The binder covers a long, largely nonpolar surface of its target, the methionine ABC transporter ATP-binding protein from Fusobacterium. This surface runs from helices bearing aromatic side chains onto hydrophobic strands, with charged residues along its margins. The binder is an 89-residue minibinder that meets it with three helices. All structures and changes in binding described here come from computation, not measurement.

Target sequence: MKEKDFIKVYKEERNLKNLKEAQHRISTFWETVEEILQEDKKLVFKGWGIFEIKPVRAREYCDPRIKKIKKTLPKNKLVFRQGKILKENINVD

Starting binder sequence: GSKNLEDNLELFKDLAGVALKRAKSKEEYKEIADEVADLFAKRLVKIFEKVLEKYGPIDKEQKEEIKAVGKVLKKAFKAPFESLADELS

Computed backbone of the complex, before any changes:
């Protein structure tokens, strides 16, 4: 199912007046998910899992080929922790 | 914790349930569930990339981690969507 097909089905099932309103509601949902992750650095789907943005600090190391101390750049990473419902669903397969 | 969690999960189920109501057979239901799970997982992967990119360019390791999460999410979404169809039938 392509996203256009999904928007059409949503409009029909919710008896909305046009495709623009259906697209708006769907877009608002995804924008809310994005905003929660940006602002809280954490997105929780109770039972399913937790997504978290965590910093990875700079680290020093010696490059053995050139015998110089180097430093990794700090960065952010996405960490996912599986919840109880997700683990149960995977194991049932 | 996020006080919007329950509202987001219910809206997420609502969006998925809308497409699943169109299934006329168990085989069509499984096809639609797989397609919706893929669509939602791809959307979340794009959101994760967009959010991380605000902190600077993401490297290959970060991209591979997000891609791996997307595969797990597709599998995870499929089972609850199949459960929704049982409730509708």

Each candidate is made from the parent sequence, the best design so far, and is compared with it.

## Candidate 1: Val18

The first mutation puts alanine in place of Val18, which lies in binder helix 1 against target Val9, Tyr10 and Glu13. Against the parent sequence, it likely ties on predicted binding and is not kept. Alanine gives up Val9 but still reaches the other two, suggesting that valine's extra methyl groups contribute little.

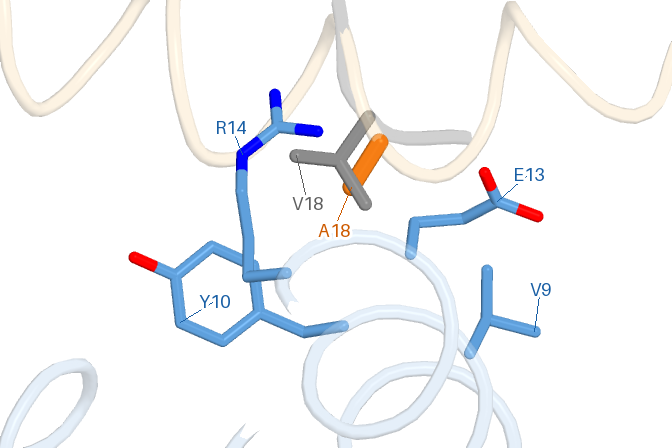
Alanine (orange) in place of binder Val18 (gray), with target Val9, Tyr10, Glu13 and Arg14 in blue. Only one of the repeated predictions is pictured each time, with dashes for its possible hydrogen bonds; the description keeps to bonds found in a majority of the models.

## Candidate 2: Phe40 and Val51

In binder helix 2, Phe40 rests against target Phe6 and Trp30, and Val51 against target Leu37, Gln38 and Ile53. Introduce asparagine in place of Phe40 and glycine in place of Val51, and the result is a decline in predicted binding. Asparagine retains only Trp30, while glycine just grazes Ile53. Both remove nonpolar surface, and glycine may also loosen the helix, so either could be responsible.

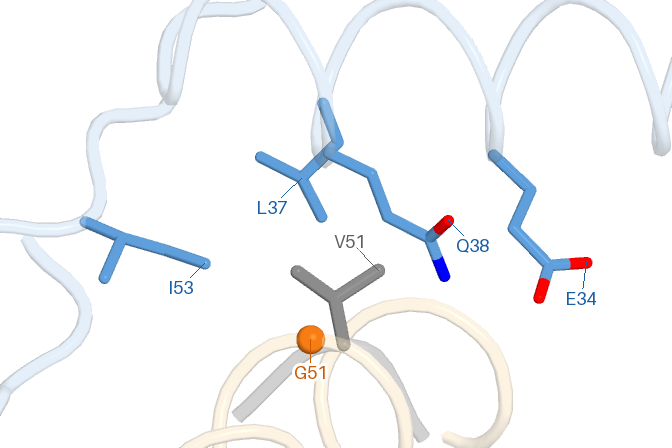
Glycine in place of binder Val51, with target Glu34, Leu37, Gln38 and Ile53.

## Candidate 3: Leu15

Leu15, in binder helix 1, contacts target Phe6, Tyr10 and Phe29. Judged against the parent sequence, phenylalanine in its place confers no change in modelled binding. The ring keeps these neighbours and adds target Ile26, so the site appears to have spare room that brings no reward when filled. Leucine stays.

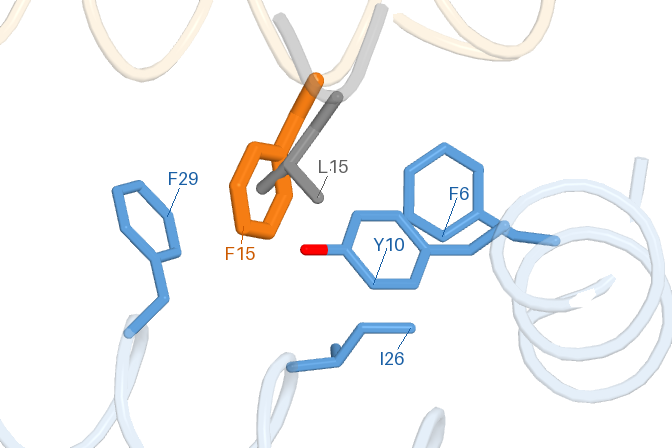
Phenylalanine in place of binder Leu15, with target Phe6, Tyr10, Ile26 and Phe29.

## Candidate 4: Glu35 and Arg43

Binder helix 2 receives isoleucine in place of Glu35, which hydrogen-bonds to the backbone of target Met1, and tryptophan in place of Arg43, which lies along target Trp30. As far as predicted binding goes, the pair is detrimental. Isoleucine touches Met1 without the hydrogen bond, while tryptophan spreads over target Glu3, Phe6, Ile26 and Trp30. The lost bond or the ring's bulk may outweigh this wider coverage.

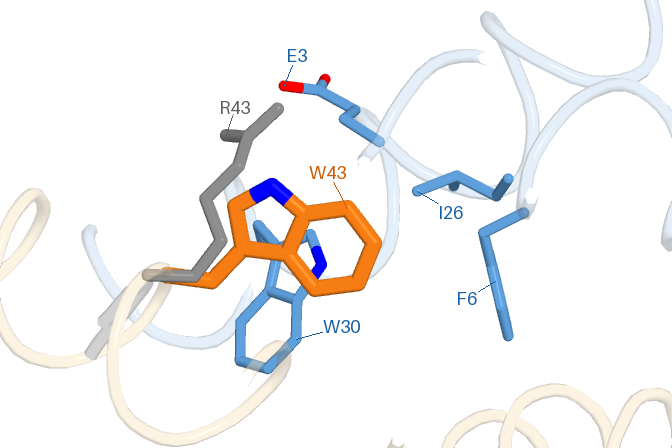
Tryptophan in place of binder Arg43, with target Glu3, Phe6, Ile26 and Trp30.

## Candidate 5: Val51 and Asp59

Here the binder has leucine in place of Val51, beside target Leu37, Gln38 and Ile53, and glutamate in place of Asp59, a loop residue salt-bridged to target Lys75. In the calculations, the pair appears to compromise binding severely. No reliable bound structure emerges, so contacts cannot explain why two conservative extensions cost so much.

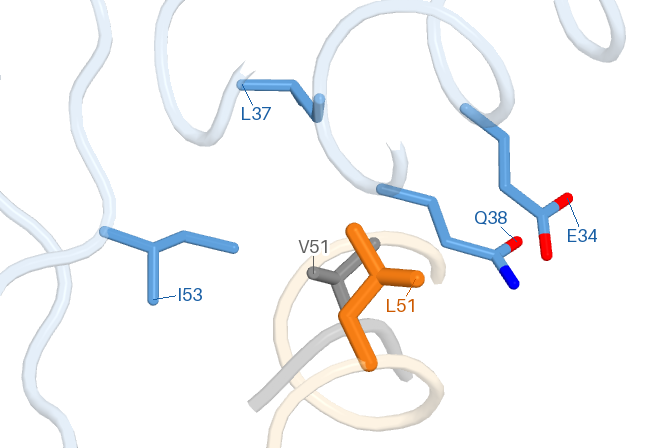
Leucine in place of binder Val51, with target Glu34, Leu37, Gln38 and Ile53.

## Candidate 6: Phe12 and Ile47

This candidate has tyrosine in place of Phe12, which meets target Phe29 and Trp48 from helix 1, and leucine in place of Ile47, which meets target Trp30 and Glu34 from helix 2. Against the parent sequence, it likely loses on predicted binding. Tyrosine only brushes the two aromatic partners, and leucine trades Trp30 for target Val33. A hydroxyl may suit this nonpolar site poorly, although leucine's different branching could also matter.

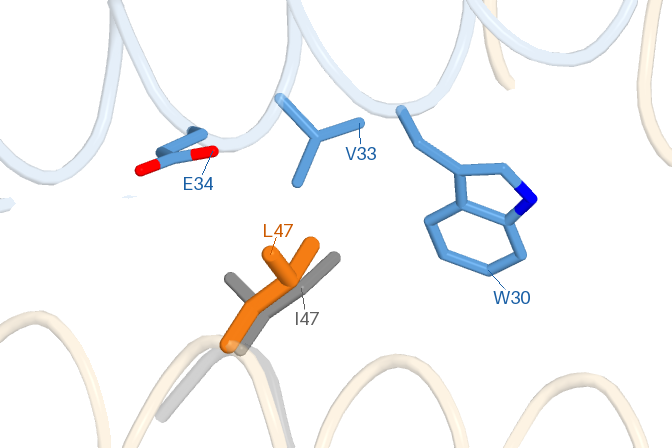
Leucine in place of binder Ile47, with target Trp30, Val33 and Glu34.

## Candidate 7: Leu9 and Val51

Leu9 of binder helix 1 touches target Trp48, while binder Val51 sits against target Leu37, Gln38 and Ile53. Put lysine in place of Leu9 and leucine in place of Val51, and computed binding declines. Lysine leaves Trp48 to hydrogen-bond with the backbone of target Lys46. Leucine keeps valine's partners, but binder Leu52 loses target Ile53 and binder Lys54 loses target Gln38. Lost hydrophobic contact and local crowding are both plausible causes.

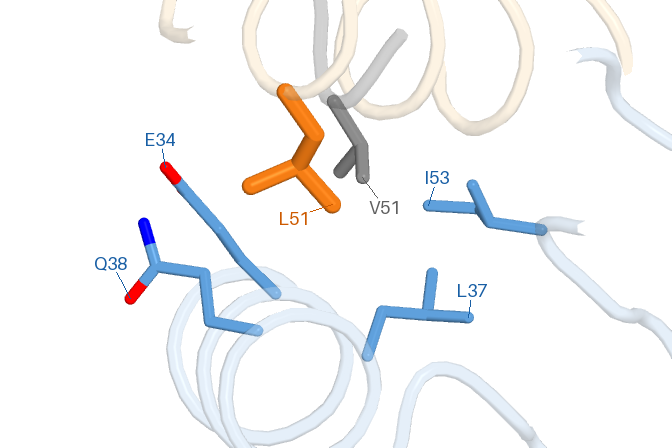
Leucine in place of binder Val51, beside target Glu34, Leu37, Gln38 and Ile53.

## Candidate 8: Val18 and Phe40

Alanine in place of Val18, next to target Val9, Tyr10 and Glu13, now accompanies threonine in place of Phe40, next to target Phe6 and Trp30. Judged against the parent sequence, the pair confers diminished predicted binding. Alanine again drops Val9, while threonine loses Phe6 and scarcely reaches Trp30. Since the alanine alone is neutral, removing the ring at position 40 is the likelier cause.

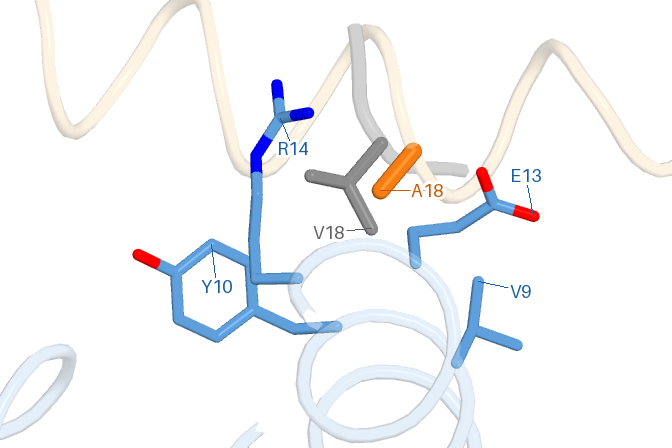
Alanine in place of binder Val18, with target Val9, Tyr10, Glu13 and Arg14.

## Candidate 9: Arg43 and Phe48

Binder helix 2 takes serine in place of Arg43, which contacts target Trp30, and glutamate in place of Phe48, which nestles among target Leu37, Phe51 and Leu78. For predicted binding, the combination is highly detrimental. The binder can no longer be placed with confidence. Burying a carboxylate among hydrophobic residues is probably costly, though the serine's share is unresolved.

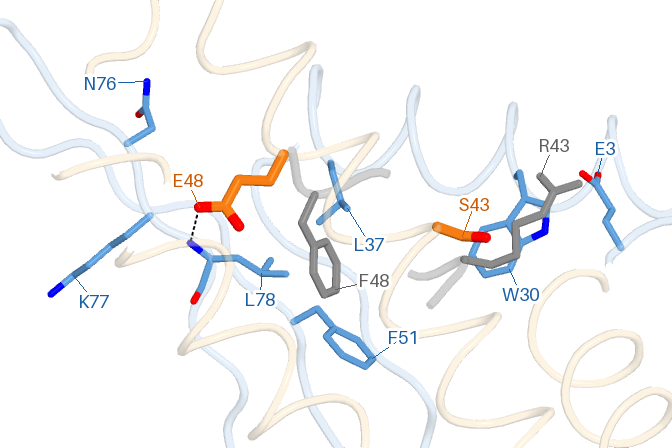
Glutamate in place of binder Phe48 and serine in place of binder Arg43, with target residues including Trp30, Leu37, Phe51 and Leu78.

## Candidate 10: Arg43 and Val51

The mutations are asparagine in place of Arg43, the neighbour of target Trp30, and histidine in place of Val51, the neighbour of target Leu37, Gln38 and Ile53. According to the modelling, they appear to compromise binding greatly. Without a dependable complex, the cause is conjecture: asparagine may be too short to cover Trp30, or histidine too large and polar for valine's site.

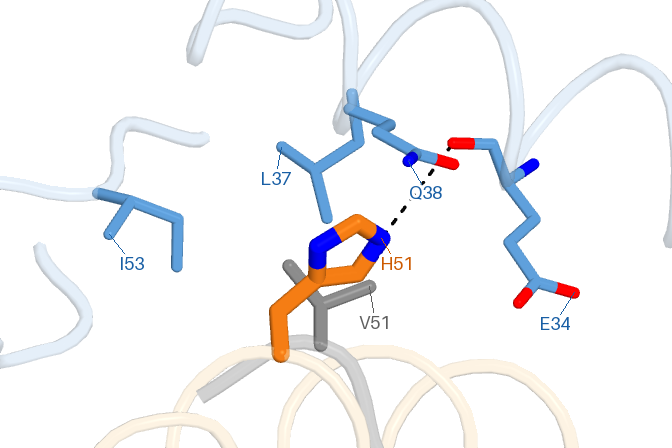
Histidine in place of binder Val51, with target Glu34, Leu37, Gln38 and Ile53.

## Candidate 11: Ala16 and Phe40

Serine in place of Ala16, a helix 1 residue in marginal contact with target Phe6, is paired with leucine in place of Phe40, which spans target Phe6 and Trp30. Against the parent sequence, this candidate likely loses on computed binding. Serine makes no consistent contact, and leucine holds only Trp30. All three replacements of Phe40 thus lose Phe6, which points to a need for the ring, although none is tested alone.

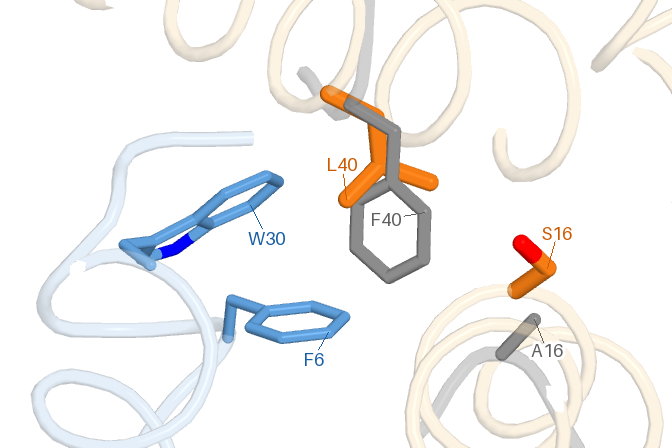
Leucine in place of binder Phe40 and serine in place of binder Ala16, with target Phe6 and Trp30.

## Candidate 12: Phe48

Binder Phe48 occupies the patch formed by target Leu37, Phe51 and Leu78. Introduce arginine in its place, and what follows is a steep decline in predicted binding. No trustworthy bound arrangement is found. Together with the glutamate result, this single mutation suggests that the patch needs a hydrophobic partner and accepts neither charge.

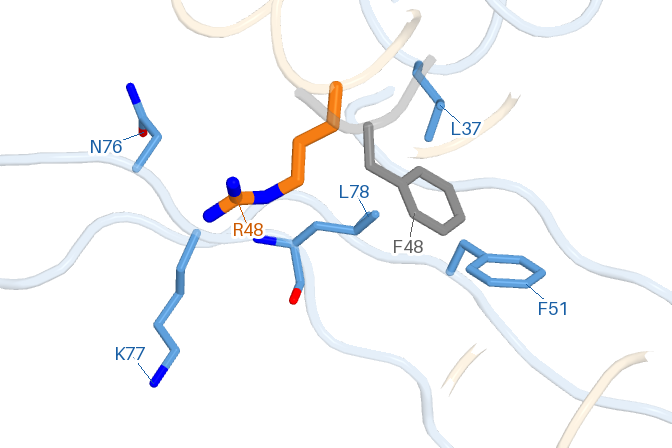
Arginine in place of binder Phe48, with target Leu37, Phe51, Asn76, Lys77 and Leu78.

## Candidate 13: Tyr55 and Ala76

Tyr55, in binder helix 2, hydrogen-bonds to target Lys41 and leans on both it and target Asn76; Ala76, in binder helix 3, touches target Leu86. This candidate has leucine in place of Tyr55 and methionine in place of Ala76. Judged against the parent sequence, it confers greatly improved predicted binding and becomes the new parent sequence.

Leucine loses the hydrogen bond to Lys41 but keeps both neighbours, adds target Ile53 and makes a backbone hydrogen bond with target Asn76. Methionine reaches target Phe45, Trp48 and Phe51, an aromatic cluster that should suit its flexible, polarizable side chain. Elsewhere, binder Lys54 exchanges target Gln38 for a salt bridge to target Glu34, and binder Lys21 no longer sits close to the like charge of target Arg14. Better nonpolar burial is a likely explanation, but neither mutation can be credited alone.

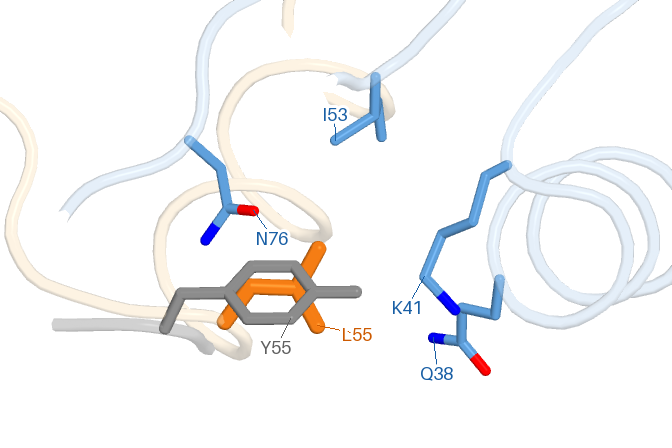
Leucine in place of binder Tyr55, with target Gln38, Lys41, Ile53 and Asn76.

## Candidate 14: Leu5 and Leu11

In the new parent sequence, loop residue Leu5 contacts target Ile36, and Leu11 of helix 1 only skims target Phe29. As far as modelled binding goes, serine in place of Leu5 with aspartate in place of Leu11 is neutral, and neither is retained. Serine lightly touches target Val44, and aspartate remains at the fringe of Phe29. Both positions seem peripheral enough to tolerate polar residues.

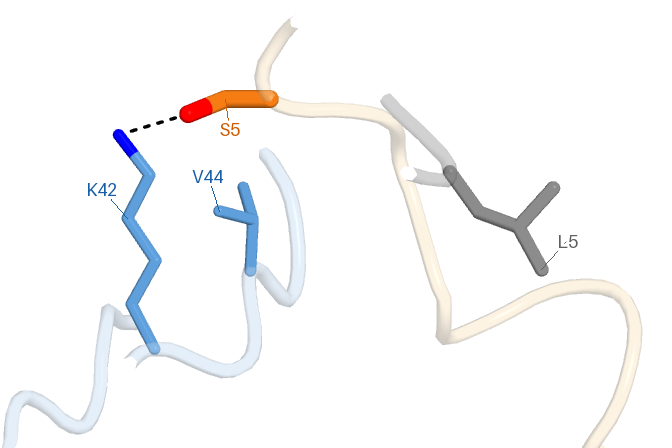
Serine in place of binder Leu5, with the old binder laid onto the new pose near target Lys42 and Val44.

## Candidate 15: Pro80

This mutation puts isoleucine in place of Pro80, which faces target Trp48 from binder helix 3. In the calculations, it appears to boost binding, and it joins the parent sequence. Isoleucine still meets Trp48, while binder Val72 gains target Phe51 and binder Glu61 gains a salt bridge to target Lys75. Replacing proline restores a backbone amide hydrogen, which may steady the helix while preserving a nonpolar contact.

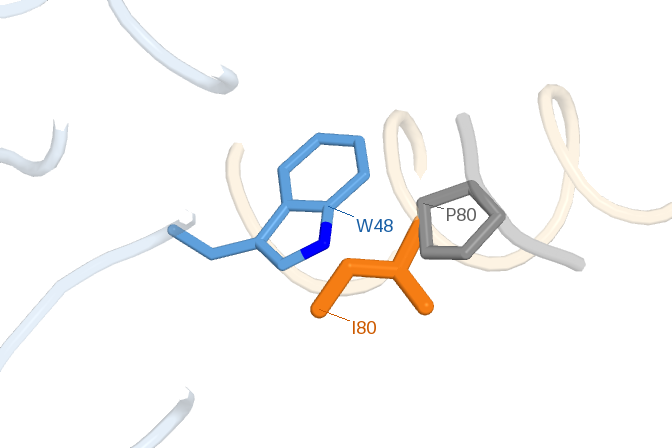
Isoleucine in place of binder Pro80, with target Trp48.

## Candidate 16: Val18

Alanine in place of Val18 returns, with the valine still touching target Val9, Tyr10 and Glu13. Against the updated parent sequence, it likely ties on predicted binding, so valine stays. The contact with Val9 again disappears and again seems dispensable.

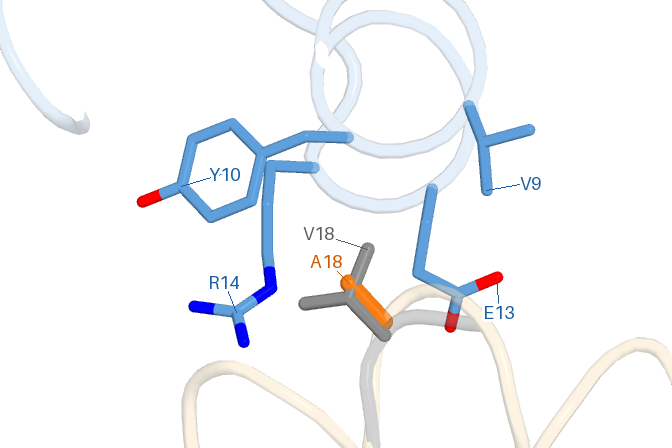
Alanine in place of binder Val18, beside target Val9, Tyr10, Glu13 and Arg14.

## Candidate 17: Gln62

Gln62, in binder helix 3, lies against target Lys75 and hydrogen-bonds to the backbone of target Asn76. Introduce glutamate in its place, and there is no shift in computed binding. Glutamate forms a salt bridge with Lys75, but the hydrogen bond disappears, as does binder Glu61's bridge to the same lysine. Gain and losses plausibly cancel, and the mutation is not adopted.

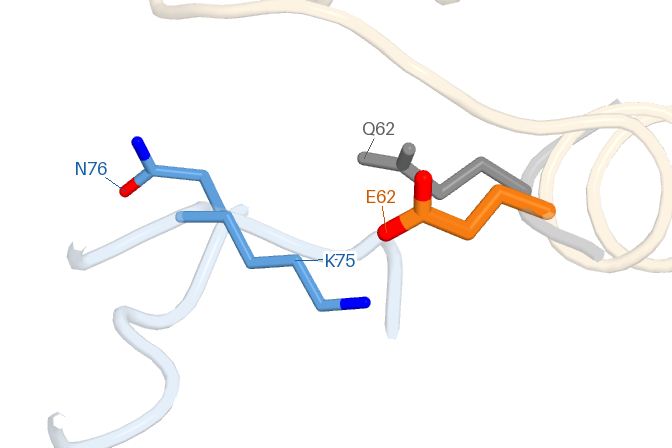
Glutamate in place of binder Gln62, with target Lys75 and Asn76.

## Candidate 18: Leu15 and Gln62

Phenylalanine in place of Leu15, amid target Phe6, Tyr10 and Phe29, is combined with glutamate in place of Gln62, beside target Lys75 and Asn76. Judged against the parent sequence, the pair confers no change in predicted binding and is left out. The ring adds target Ile26 and Trp30, and glutamate again takes over the Lys75 salt bridge from binder Glu61. As with each mutation separately, the new contacts seem to bring no net benefit.

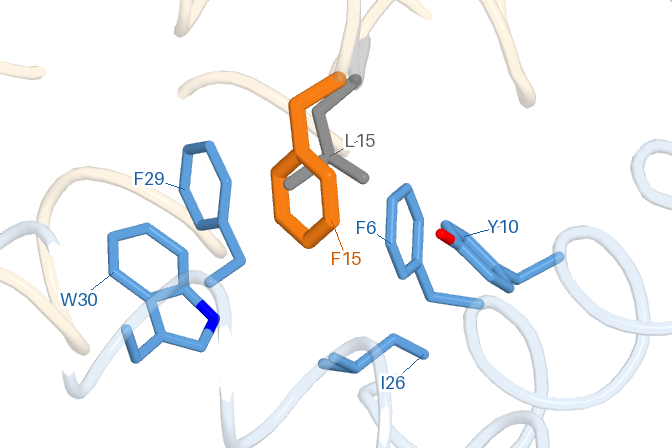
Phenylalanine in place of binder Leu15, with target Phe6, Tyr10, Ile26, Phe29 and Trp30.

## What the predictions favor

The best design is candidate 15, which carries leucine in place of Tyr55, methionine in place of Ala76 and isoleucine in place of Pro80. Its interface is modelled with confidence, and it is predicted to bind far better than the starting design.

Final binder sequence: GSKNLEDNLELFKDLAGVALKRAKSKEEYKEIADEVADLFAKRLVKIFEKVLEKLGPIDKEQKEEIKAVGKVLKKMFKAIFESLADELS

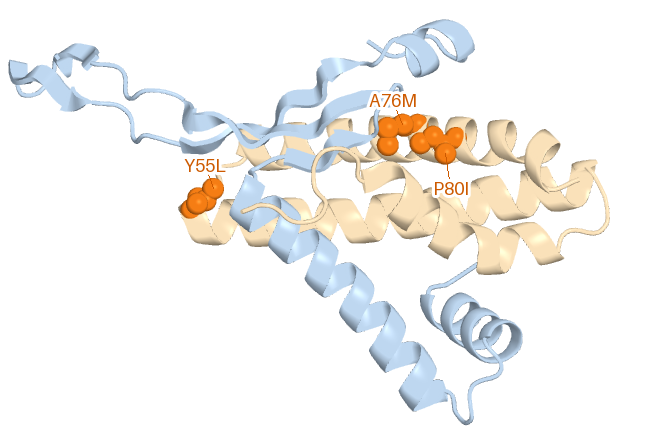
The whole final complex, with the target in pale blue, the binder in pale orange and the side chains that differ from the start as orange spheres.

The predictions favor a binder that covers the target's aromatic and aliphatic patches with well-fitted hydrophobic side chains. Binder Phe48, against target Leu37, Phe51 and Leu78, is the clearest anchor. The gains come from binder Leu55 and Met76 taken together, the latter among target Phe45, Trp48 and Phe51, and from binder Ile80 beside target Trp48. Less directly, paired mutations argue for keeping the binder's aromatic Phe12 and Phe40, its aliphatic Leu9 and Ile47, its compact Val51 and its long Arg43. At the margins, the best design retains salt bridges from binder Arg22 to target Glu12 and Glu13, from binder Lys50 and Lys54 to target Glu34, and from binder Asp59 and Glu61 to target Lys75.

Binder positions 5, 11, 15, 18 and 62 tolerate the substitutions tried, without predicted benefit. The predictions disfavor charge at position 48 and proline at 80 and, more tentatively, smaller side chains at 40 and either shrinking or enlarging the valine at 51.